Notes on a minibinder for the prophage Qin NU1-like protein

The binder covers a helical surface on the prophage Qin DNA packaging protein NU1-like protein of Enterobacteriaceae. This surface is rich in leucine, isoleucine and alanine, with serines and a few charged side chains among them.

Target sequence: MCLMAIAKTTYEEKLLIARWELTAEQAVTQQLKNEVSKGKLIDTGFCIFALSKLAMALSSTLDSIPLSMQRQFPDLTPRHLDHLKTLIAKGANQCARAGDKLPDLLDEYIRATTE

Starting binder, 70 residues: MSEIERTYEQALSRAERLARENGDEESLRRIRRLRKEGEEAFEKDPNGEEAALIAARMAFLSMAVKLKNQ

Structure prediction before any mutation:
Amino acid sequence: MCLMAIAKTTYEEKLLIARWELTAEQAVTQQLKNEVSKGKLIDTGFCIFALSKLAMALSSTLDSIPLSMQRQFPDLTPRHLDHLKTLIAKGANQCARAGDKLPDLLDEYIRATTE
Amino acid sequence: MSEIERTYEQALSRAERLARENGDEESLRRIRRLRKEGEEAFEKDPNGEEAALIAARMAFLSMAVKLKNQ
């Protein structure tokens, strides 16, 4: 009974994250779920390391978006490109603020899985 | 683990330079605060979960600061 409750709590938290619509975030969520199921490697630095790698890959991808848009649509004005950069920066900041909550989420998960 | 810490500290330092060049005091405060939180975590256990969480937060903050100030 306790094991089933623990798994449900973790799953609910990951569904919340998935609503942020990051393709790589869904992959990281699945990886975390798989490692918790194995009960070994696990809640440790690998999952958090994977999140860090995801952030670096996302940064690289987001850096390229305004240039890619300008190449594909040469008639975009500097004003349109600046607005795009602003939207991207706002999204990145939302990710950073969500990242700041990771310690609270981990504490909540540990309490649900060990108590 | 010191290698992981070094990687993310380098990214944060680059973001910090961009923030400083742009006068982005909000980002500089966030970077300083995160470094202060990280000092205790890395000293206590550089291979621990707290240190790994700091590294992940450094990566996300570096991304946000870089994209804001480029």

Every structure and binding outcome here is a computational prediction, not a measurement.

At the start, the binder's third helix makes most of the contacts, running from target L106 at one end of the site to target D63 at the other. Its first helix reaches target F49 and S52, and its second reaches target N93 and R97. Each trial applies one or more script-chosen swaps to the baseline, meaning the best binder so far.

Trial 1 makes R30L in the second helix, and predicted affinity is much lower. Binder R30 hydrogen-bonds to target N93, although it also lies near the like charge of target R97. With leucine, no reliable complex emerges. The polar contact may be worth more than any relief from repulsion.

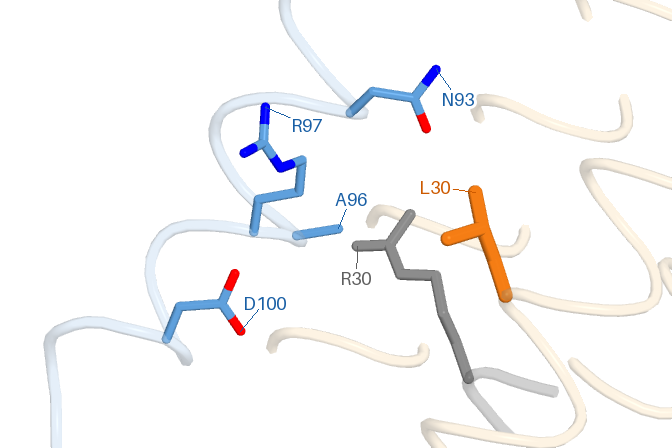
R30L near target N93 and R97, with the old side chain in gray, the new one in orange and target residues in blue. Throughout, dashed lines are the polar contacts of just the one model drawn; the discussion ignores those that don't recur across predictions.

Trial 2, A64R in the third helix, is predicted to be very harmful. Binder A64 rests against target A92, and the arginine variant cannot be placed with confidence. A long, charged side chain probably fits badly where the two helices approach so closely.

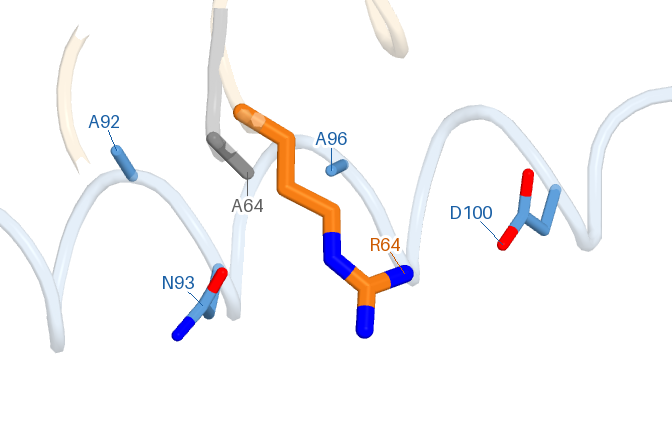
A64R beside target A92, N93 and A96.

Trial 3 puts L67R near the end of the third helix, leaving predicted affinity about the same. The leucine touches target L62, D63 and I88. Arginine still lies against L62 and I88, reaches target A89 and A92, hydrogen-bonds to target S59 and forms a salt bridge with D63. Contacts shift elsewhere too, and losses such as the salt bridge from binder E26 to target R97 may offset the gains. The baseline keeps leucine.

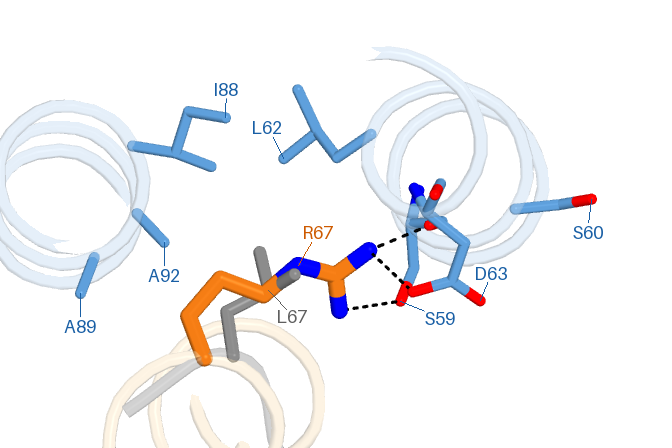
L67R among target S59, L62, D63 and I88.

In trial 4, A56I gives a poorer predicted binder. Binder A56, in the third helix, makes a backbone hydrogen bond to target S52. Isoleucine instead presses against target I48, L51 and S52, while binder A59 loses its contact with that serine. The branched side chain may alter how the helix sits, costing more than its new contacts return.

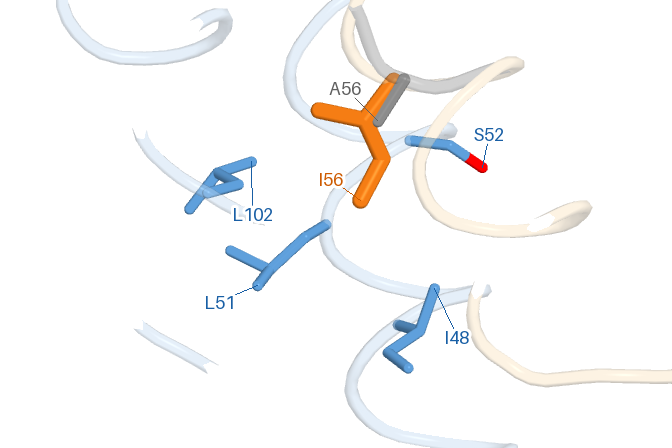
A56I next to target I48, L51 and S52.

Trial 5 combines Y8D/A59D/L61I/K66E and is far inferior by the score. In the baseline, binder Y8 and A59 both touch target S52, and binder K66 pairs with target D63. The variant has no dependable binding geometry. Acids at packed positions, or an acid facing D63, are plausible causes that this trial cannot separate.

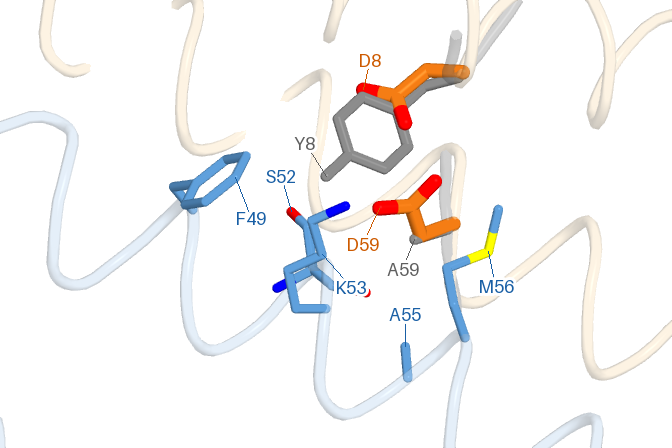
A59D and Y8D around target F49, S52 and K53.

With E26G/A59L/F60M/A64I in trial 6, predicted affinity is much lower. The swaps remove the acid that pairs with target R97, replace the ring lying on target A55, C95 and A96, and enlarge two interface alanines. The resulting complex is too uncertain to show which change matters.

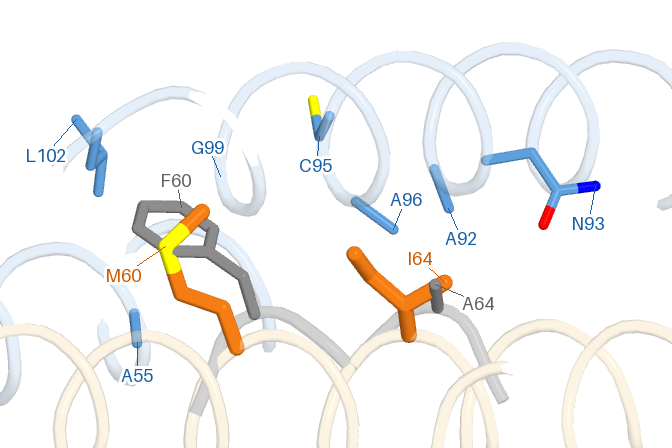
F60M and A64I facing target A55, A92, C95 and A96.

Trial 7, A56Y, is predicted to be harmful. Alanine allows the binder's backbone to bond to target S52, whereas tyrosine leaves the binder's placement in doubt. Together with the isoleucine result, this suggests there is little room to spare at binder position 56.

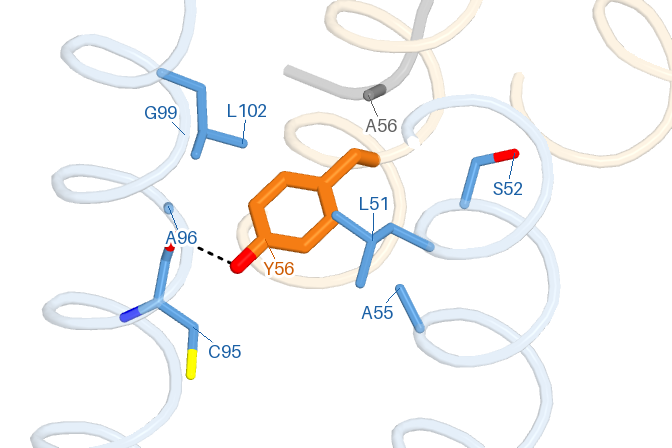
A56Y near target L51, S52 and L102.

Trial 8 introduces Y8I/M63W/A64Y/K66W, a much poorer predicted binder. Binder M63 normally nestles against target L58, S59 and A92, and binder K66 supplies a salt bridge to target D63. No trustworthy arrangement is found for the variant. Three large rings on a short stretch of helix may overcrowd the interface.

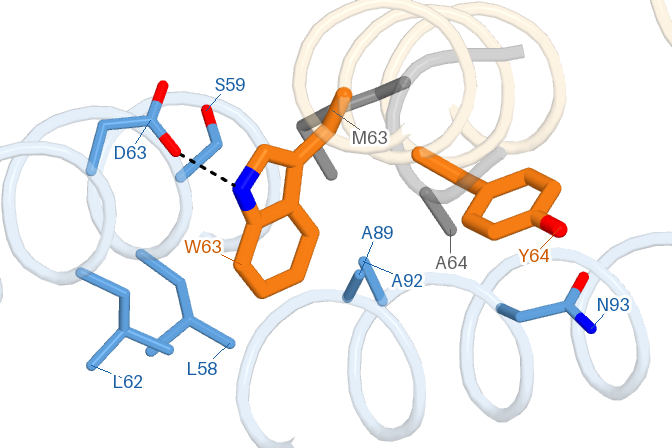
M63W and A64Y opposite target L58, S59 and A92.

F60R, in trial 9, is far inferior by the score. Binder F60 projects from the middle of the third helix onto target A55, C95 and A96, and the arginine variant has no convincing docked position. That largely nonpolar patch probably offers nothing to compensate for burying a charge.

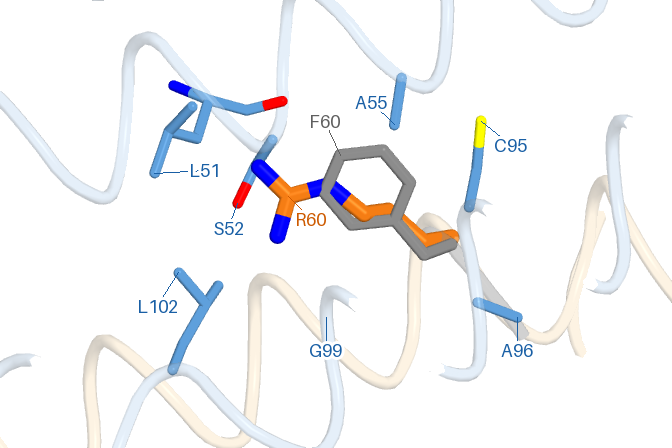
F60R among target A55, C95 and A96.

Trial 10 makes L67F, and predicted affinity is much higher. Phenylalanine keeps the leucine's contacts with target L62, D63 and I88 and extends to target S59, A89 and A92. Nearby, binder M63 gains a contact with target C95, and binder K66 a hydrogen bond to target S59. The flat, nonpolar ring appears to fill the space between two target helices better than leucine, without arginine's charge or flexibility. This design becomes the baseline.

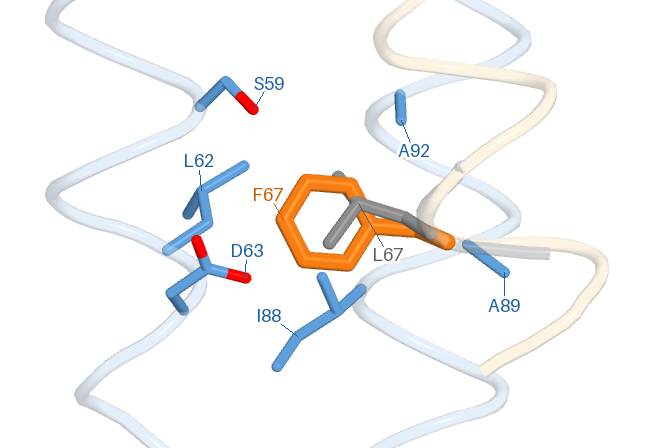
L67F surrounded by target S59, L62, D63, I88, A89 and A92.

Trial 11, F67Y, is predicted to be strongly harmful. Only a hydroxyl is added to the ring that sits against target L62 and I88, yet the complex can no longer be modelled reliably. The hydroxyl may lack either room or a hydrogen-bond partner.

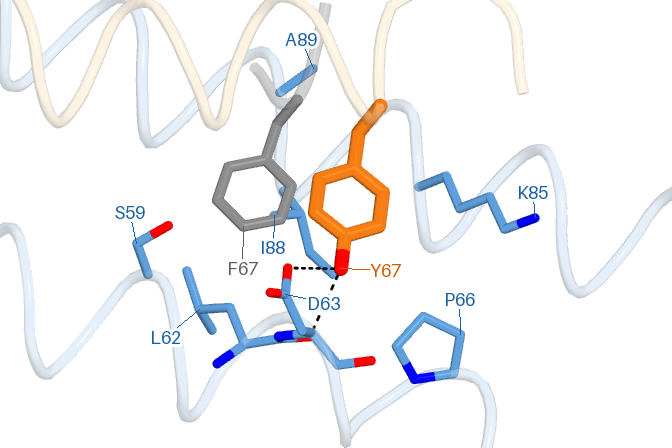
F67Y near target L62, P66, K85 and I88.

Trial 12 applies T7M/E49H/F60Y/M63Y and yields a much poorer predicted binder. Binder position 7 loses its hold on target F49, and binder position 49 trades target T44 for L106. Binder Y60 retains the phenylalanine's contacts and adds a hydrogen bond to the backbone of target L51. Binder Y63 keeps target S59 and A92 but loses L58 and C95. The lost nonpolar packing may outweigh the new bond, though no single swap can be blamed.

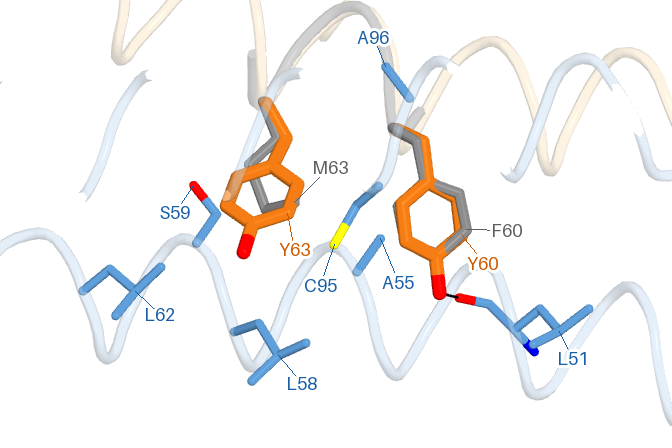
F60Y and M63Y beside target L51, L58, S59 and C95.

In trial 13, R33E/R35K/E49I/A59I is predicted to be helpful. Binder positions 33 and 35, in the second helix, have no lasting target contact before or after. Binder I49 lies against target L106 where the glutamate touched target T44, and binder I59 adds target L51 to the alanine's contact with target S52. The first helix gains contacts with target T44 and G45, while binder R57, F60 and M63 let go of target P103, A55 and A92, respectively. Isoleucines meeting leucines could explain the gain, but the credit belongs to the set, and all four swaps enter the baseline.

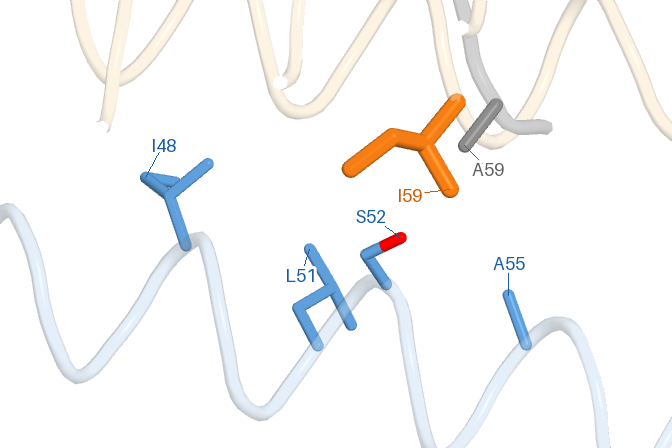
A59I alongside target I48, L51, S52 and A55.

Trial 14 is M63K, for which predicted affinity is much lower. In this baseline the methionine lies on target A55 and L58, and with lysine the binding mode becomes uncertain. The two side chains have similar reach, so the likely problem is a charge in nonpolar surroundings.

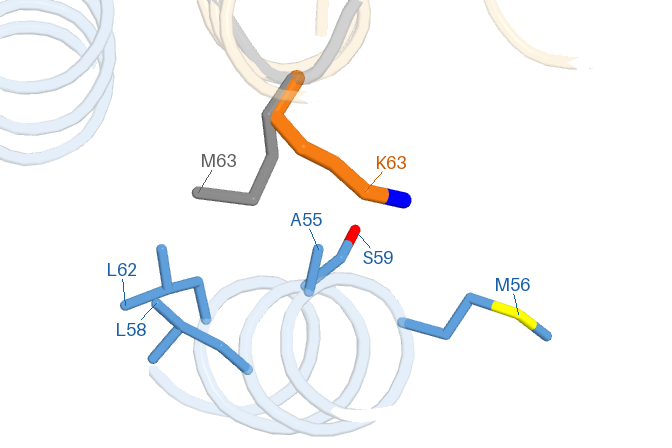
M63K near target A55, L58 and S59.

Trial 15, I4M/F60V/A64S/F67W, is far inferior by the score. Binder I4 ordinarily touches target T44, G45 and I48, and binder F60 covers target L51, C95 and A96. Shrinking one phenylalanine while enlarging the other could spoil the fit, but there is no reliable structure to check this against.

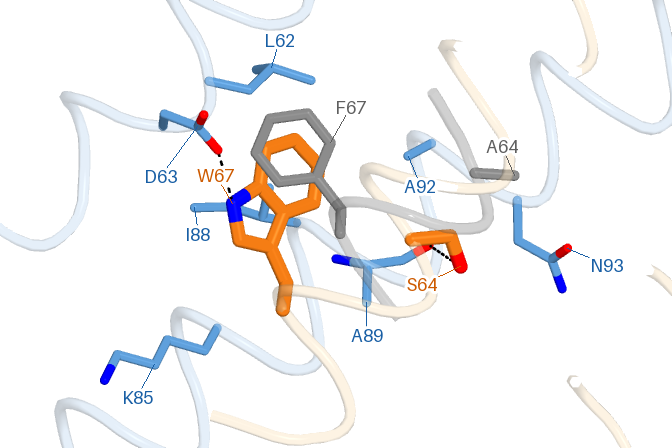
F67W and A64S facing target L62, I88, A92 and N93.

F67P, in trial 16, makes a much poorer predicted binder. The ring spanning target L62, I88 and A92 is gone, and the binder finds no well-defined placement. Proline also lacks the backbone hydrogen used in helical bonding, so it may fray the end of the third helix.

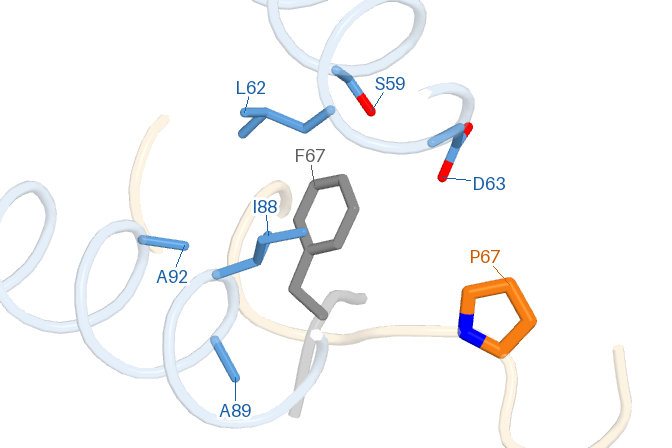
F67P opposite target L62, I88 and A92.

Trial 17 brings in I4Y/L61A/K66S/F67A, which is predicted to be very harmful. Binder Y4 keeps target T44 and I48 but not G45, and binder position 61 only grazes target A96 either way. Binder S66 loses the lysine's bonds to target S59 and D63, while binder A67 merely brushes target A89 and A92. New salt bridges, from binder R14 to target D63 and binder R30 to target D100, apparently cannot make up for the losses.

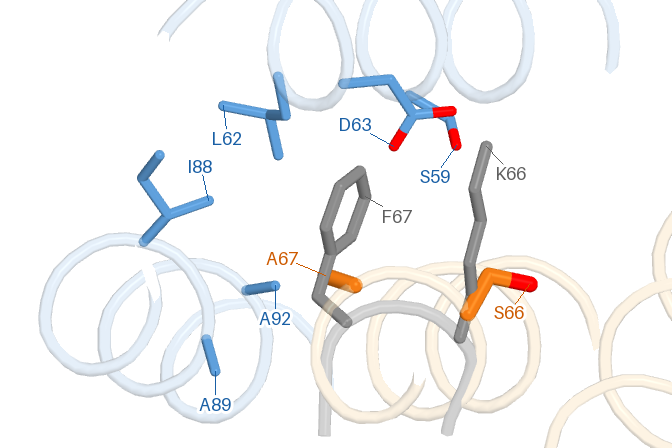
F67A and K66S near target S59, D63, A89 and A92.

With E9D/R57K/I59A/F67L in trial 18, predicted affinity is much lower. Binder R57 has a salt bridge to target D100 in the baseline, while binder E9 makes no stable contact. Returning binder positions 59 and 67 to their starting residues presumably gives up packing. That alone does not explain why this variant cannot be confidently placed, since the starting design docks with both.

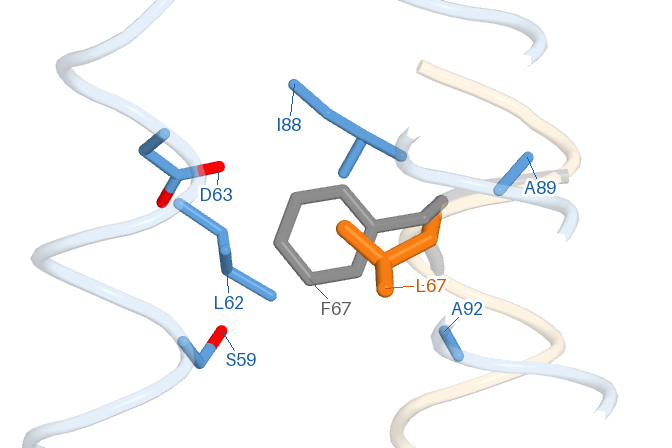
F67L among target S59, L62, I88 and A92.

The best design is the one from trial 13, carrying R33E/R35K/E49I/A59I/L67F. It is a much better predicted binder than the start, and its interface is modelled with confidence.

Final binder sequence: MSEIERTYEQALSRAERLARENGDEESLRRIRELKKEGEEAFEKDPNGIEAALIAARMIFLSMAVKFKNQ

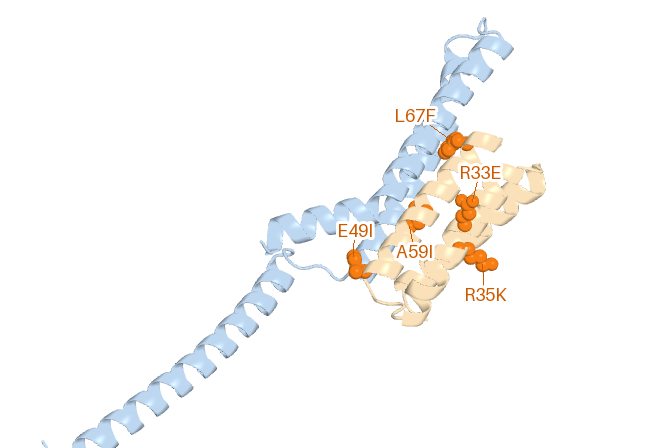
The whole final complex, with the target in pale blue, the binder in pale orange and side chains that differ from the start as orange spheres.

Against this target, the predictions favor a largely nonpolar face on the binder's third helix. The clearest preference is phenylalanine at binder position 67, set among target L62, I88, A89 and A92. Leucine and arginine are both well behind it, and tyrosine or proline is predicted to be very harmful. Binder F60 and M63 supply nonpolar packing in the middle of the site, over target L51, C95, A96, A55 and L58. Isoleucines at binder positions 49 and 59 extend that face, although their support comes only from a combined swap.

Around this core, the favored design keeps polar partners: binder R30 for target N93, binder R57 for target D100, and binder K66 for target S59 and D63. Of these, only R30 is tested alone. The predictions also favor retaining alanine at binder positions 56 and 64. They argue against bulk at 56, against positive charge at 60, 63 or 64, and against accepting a swap merely because it adds contacts.